The target is a YbaB/EbfC family nucleoid-associated protein from Nonomuraea, or possibly one domain of it. Its site is largely helical and mixes exposed nonpolar side chains with polar and acidic ones. The binder is a 67-residue miniprotein with two helices.

Target sequence: MAERERRTGDPELDRLMTEFQANSQEFAGVMAEIGDVVGQAAGADDKIRVRVSASGQLLGLRIDPRAMRLGSQELAETIVELSRRATEDAARRTMELTRPYLETDSR

Starting binder: MSESSSSRSEELLRILIRLMEMLERQMEEVIREIEGSDLDEEVKAELYAEIEKGKPLMISFEFQLKQ

All structures and outcomes here are computed, and none has been checked by experiment.

At the start, the binder's first helix runs along target Leu13, Leu16, Met17, Phe20, Phe27, Met31 and Ile34, and its second helix covers part of the same surface. Each mutant is compared with the working design, the best so far.

The mutant with E10I and L57G should come out level with the working design. Binder position 10 has no steady target contact either way. Gly57 gives up the leucine's packing on target Phe27 and Ala28, and the pose shifts. Binder Met20 now reaches Phe27 and the backbone of binder Gly54 hydrogen-bonds to target Ser24, which may offset the loss. Neither change is kept.

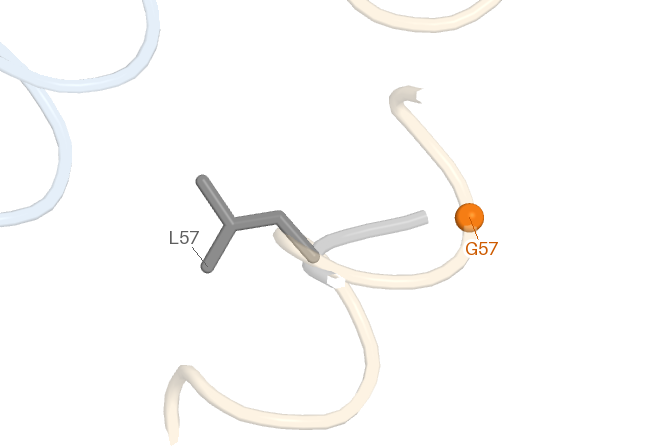
L57G, with the old binder overlaid on the new pose, the old side chain gray and the new orange; target residues, blue in these close-ups, are too distant to appear. These views use one predicted model apiece and draw its polar contacts as dashes; some don't hold up in repeat predictions, and the text doesn't count them.

Per the model, S2N with L65V probably does not alter affinity. Binder position 2 lies in a loop and position 65 in the second helix, and neither engages the target before or after. Both changes are dropped.

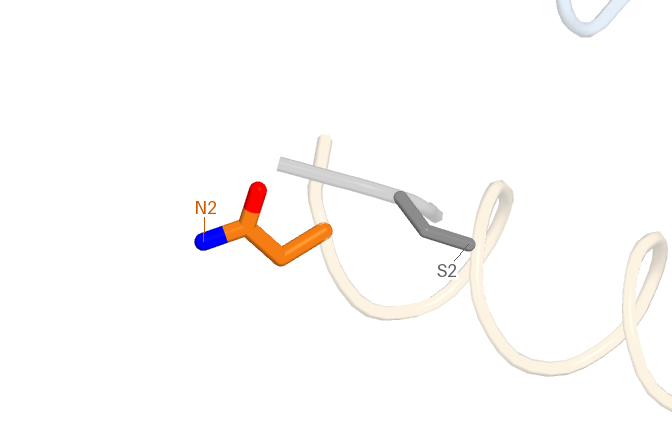
S2N, with the old binder overlaid on the new pose and no target residue near enough to draw.

Q26E with L65V leaves predicted affinity as it is. Binder Gln26, in the first helix, packs on target Phe20 and hydrogen-bonds to target Asn23. Glutamate, also a hydrogen-bond acceptor, keeps the bond but not the packing, while Val65 stays clear of the target. The working design stands.

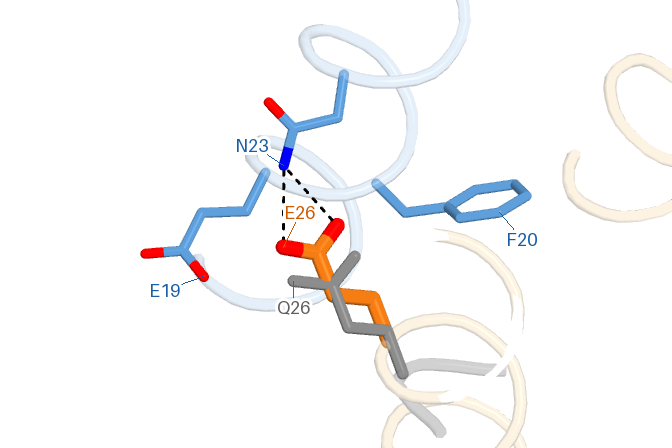
Q26E beside target Glu19, Phe20 and Asn23.

In the presence of E29D and Q67G, modelled binding appears unaffected. Binder position 29 only grazes target Leu16 with either acidic side chain, and the terminal position 67 makes no lasting contact. Neither change is retained.

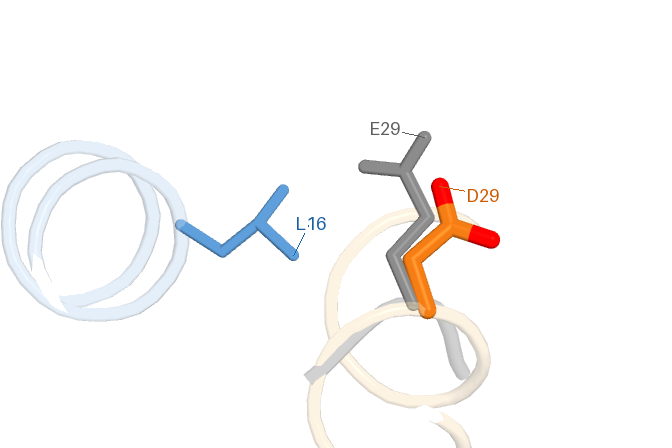
E29D beside target Leu16.

It would seem that R8P with M20L leaves predicted affinity higher. Binder Arg8 has no steady partner, whereas Pro8 packs on target Ala91. Proline is often tolerated at the start of a helix, and its compact ring may suit this small nonpolar neighbor. Binder Met20 brushes target Phe27, while Leu20 makes no steady contact. The two contributions cannot be separated, and both changes enter the working design.

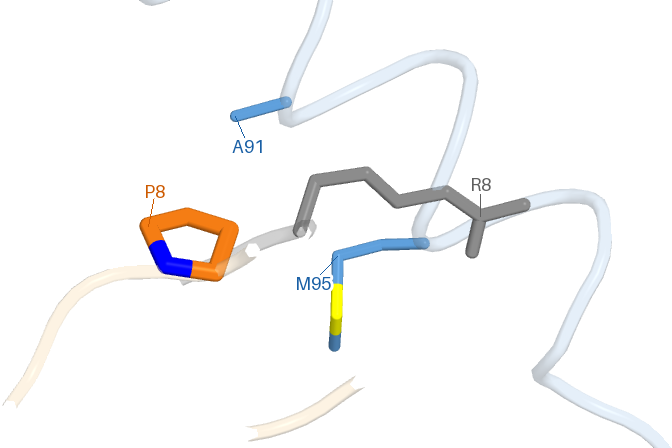
R8P beside target Ala91 and Met95.

With F61W, the binder's predicted hold on the target tightens. Phe61, in the binder's second helix, packs on target Phe27 and Met31. Tryptophan keeps both and adds target Ala28, and binder Leu20 now meets Phe27 too. The broader ring probably covers this nonpolar patch more fully, outweighing losses that include a salt bridge from binder Glu46 to target Arg6. The change is carried forward.

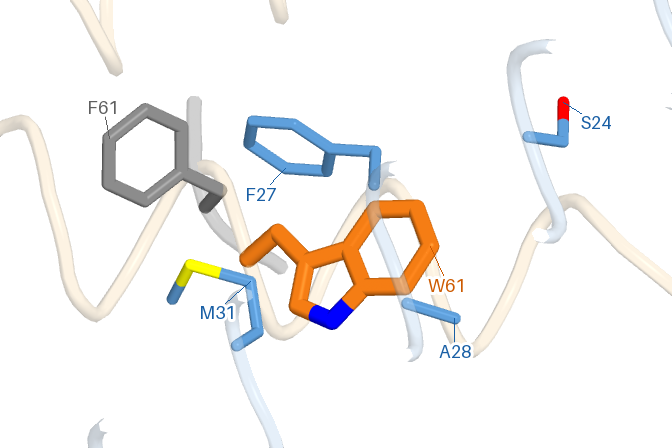
F61W among target Ser24, Phe27, Ala28 and Met31.

The mutant with R18E and W61L should fall behind the working design. Binder position 18 is out of steady contact with either charge. Leu61 retains target Phe27 but loses Ala28 and Met31, and binder Leu20 also leaves Phe27. The smaller side chain is the likelier cause, though it is not tested alone. Both changes are discarded.

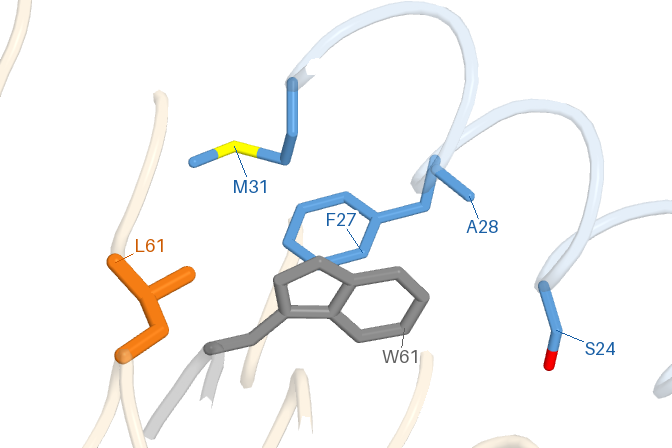
W61L among target Ser24, Phe27, Ala28 and Met31.

Per the model, M1E with W61D probably lowers affinity. The binder's first residue stays away from the target. Asp61 loses all of the tryptophan's contacts, and the pose shifts. A short, charged side chain is presumably a poor match for target Phe27, Ala28 and Met31, so the working design keeps Trp61.

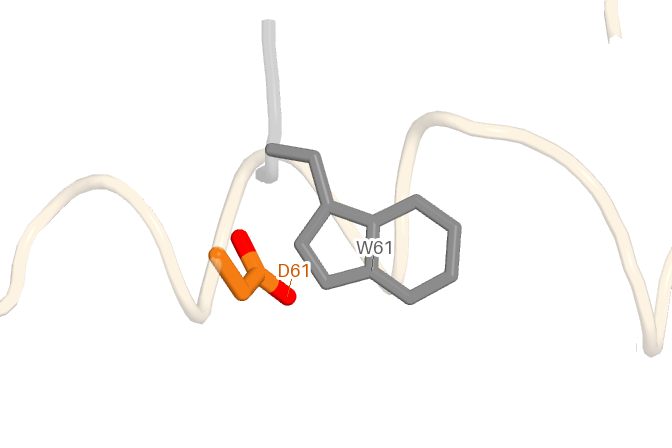
W61D, with the old binder overlaid on the new pose and no target residue within drawing range.

L20Y with L23H weakens predicted affinity. Binder Tyr20 adds target Met31 to the leucine's contact with Phe27. Binder His23 keeps target Ser24 and Phe27 but trades Asn23 for Phe20. The pose shifts, separating binder Leu12 from target Thr98 and binder Gln26 from Phe20. These more polar rings may fit poorly in the middle of the first helix, and neither is kept.

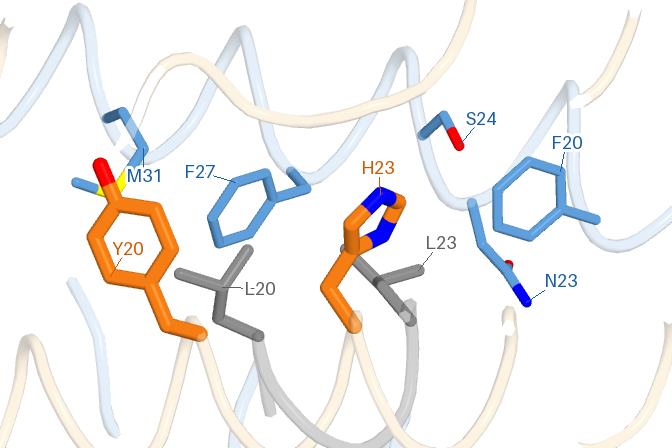
L20Y and L23H among target Phe20, Asn23, Ser24, Phe27 and Met31.

In the presence of L20M and S37G, computed binding appears diminished. Restoring methionine at binder position 20 removes its packing on target Phe27, and binder Trp61 loses target Ala28. Gly37, in the binder's loop, gives up a faint contact with target Asp10. Leucine may support the packing around Phe27 better, but a more flexible loop could also contribute. Both changes are dropped.

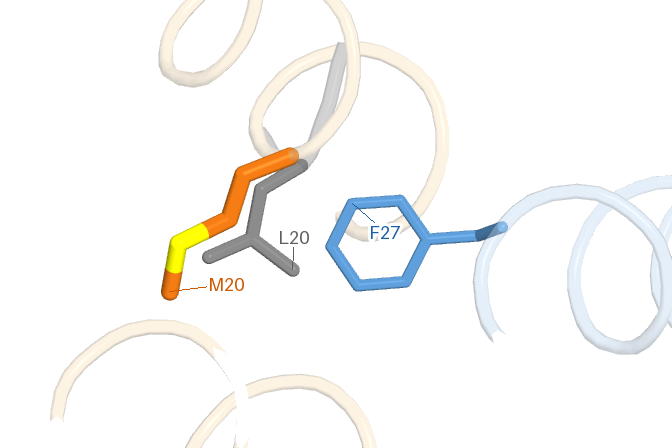
L20M beside target Phe27.

It would seem that I15M leaves predicted affinity where it was. Isoleucine and methionine both pack on target Leu102 from the binder's first helix, so either nonpolar side chain appears adequate in this setting. Ile15 stays.

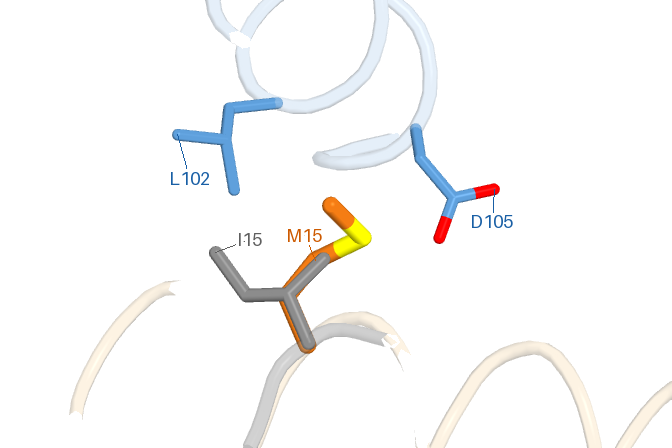
I15M beside target Leu102 and Asp105.

With L23R, the predicted hold on the target loosens. Binder Leu23 packs on target Asn23, Ser24 and Phe27. Arginine trades Asn23 for Phe20 and adds a hydrogen bond to Ser24, but the pose shifts: binder Leu12 leaves target Thr94 and Thr98, and binder Ile15 leaves Leu102. One new bond apparently cannot pay for placing a long, charged side chain between aromatic rings. Leu23 is retained.

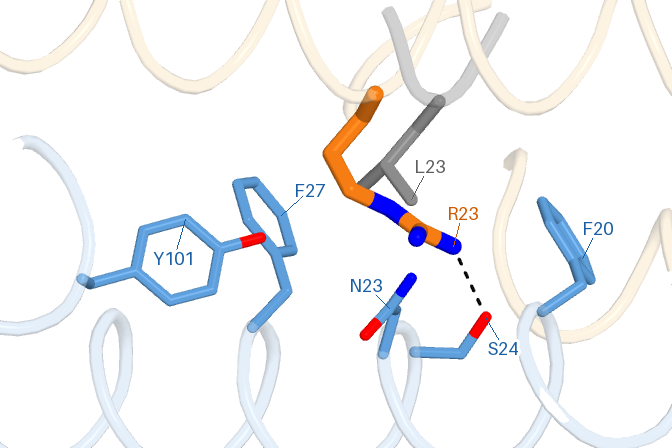
L23R among target Phe20, Asn23, Ser24, Phe27 and Tyr101.

The L16F mutant should rank below the working design. Binder Leu16 lightly touches target Phe27, Val30 and Ile34, whereas phenylalanine packs on Met31 and Ile34. Elsewhere, binder Leu12, Leu23 and Gln26 lose target Thr98, Ser24 and Phe20, respectively. The rigid ring may improve its own packing at the expense of the rest of the helix, and it is not kept.

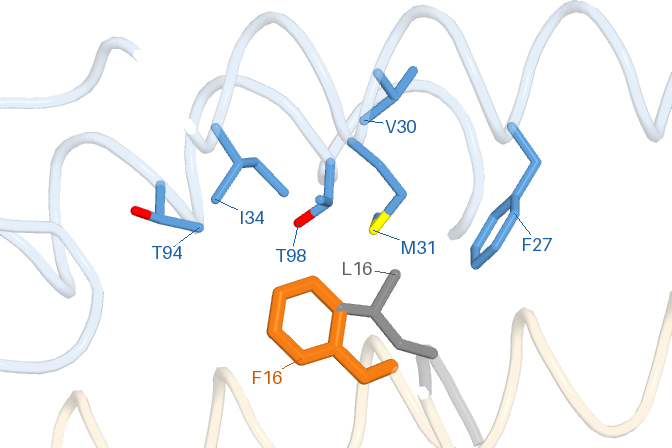
L16F among target Phe27, Val30, Met31, Ile34, Thr94 and Thr98.

Per the model, E33A probably makes no difference to affinity. Binder Glu33, late in the first helix, packs on target Leu13 and Leu16 but lies near the like charge of target Asp10. Alanine removes that repulsion along with most of the packing, and the effects may cancel. Glu33 stays.

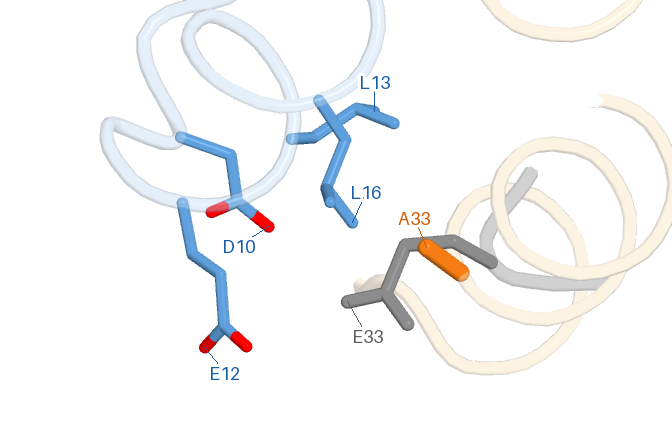
E33A near target Asp10, Glu12, Leu13 and Leu16.

E11Q with L12A greatly improves predicted affinity. Binder Glu11 has no steady contact, whereas neutral Gln11 packs on target Met95. Binder Ala12 keeps target Thr98 and exchanges Thr94 for Met95, and binder Ile15 gains Thr98. Less bulk and less charge may let this end of the helix settle against the target, although neither change is isolated. Both join the working design.

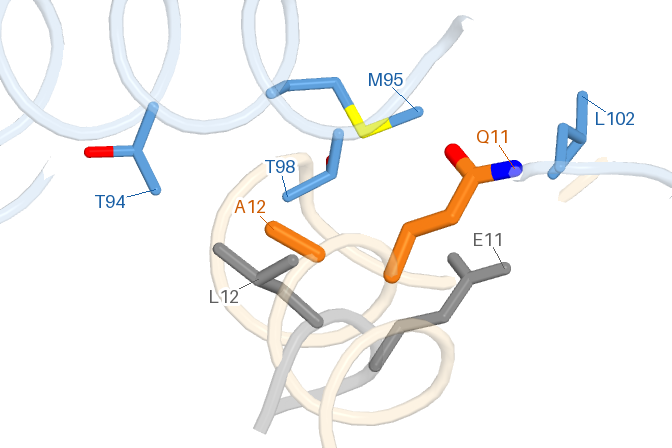
E11Q and L12A among target Thr94, Met95, Thr98 and Leu102.

In the presence of I15M and L65V, modelled binding appears sharply diminished. Binder Ile15 now packs on target Thr98, Tyr101 and Leu102. Methionine loses Tyr101 and reaches Met95 and Arg99, while binder Ala12 slips from Thr98 toward target Ala91 and Thr94. Binder Val65 keeps a slight contact with target Met31 but loses the leucine's with Phe27. Both changes appeared in neutral mutants earlier, so the surroundings may have become less tolerant; the contacts do not settle which is responsible. Neither is kept.

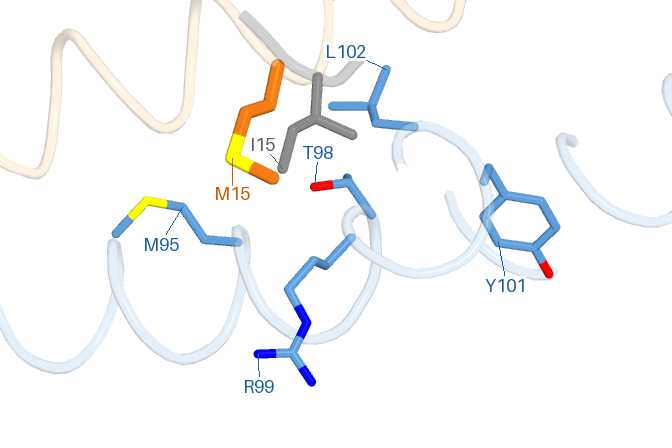
I15M among target Met95, Thr98, Arg99, Tyr101 and Leu102.

The best design overall carries R8P, E11Q, L12A, M20L and F61W. It ranks far above the start, and its interface is predicted with confidence.

Final binder: MSESSSSPSEQALRILIRLLEMLERQMEEVIREIEGSDLDEEVKAELYAEIEKGKPLMISWEFQLKQ

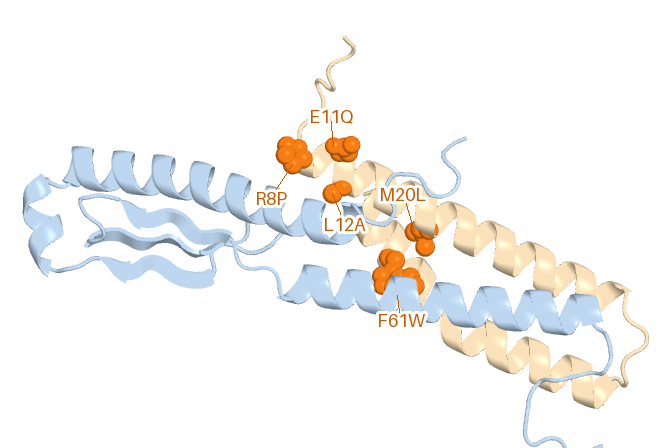
The final complex, with the target pale blue, the binder pale orange and the side chains that differ from the start as orange spheres.

The predictions favor a mostly nonpolar binder face that joins two parts of the target. At target Phe27, Ala28 and Met31, they favor a large aromatic at binder position 61, with tryptophan ahead of phenylalanine and of the mutants bearing leucine or aspartate. Nearby, they favor leucine at binder positions 16, 20 and 23, against target Phe20, Phe27, Met31 and Ile34. Along the target stretch from Ala91 to Leu102, they favor compact or neutral side chains: binder Pro8, Gln11 and Ala12, with Ile15 beside them, although the evidence for these comes from paired changes.

Binder position 26 keeps its hydrogen bond to target Asn23 as either glutamine or glutamate, and position 33 and the chain ends appear tolerant in the mutants tried. The predictions argue against charge at binder positions 23 and 61, against added rings in the middle of the first helix, and against assuming that a neutral change stays neutral once its neighbors have changed.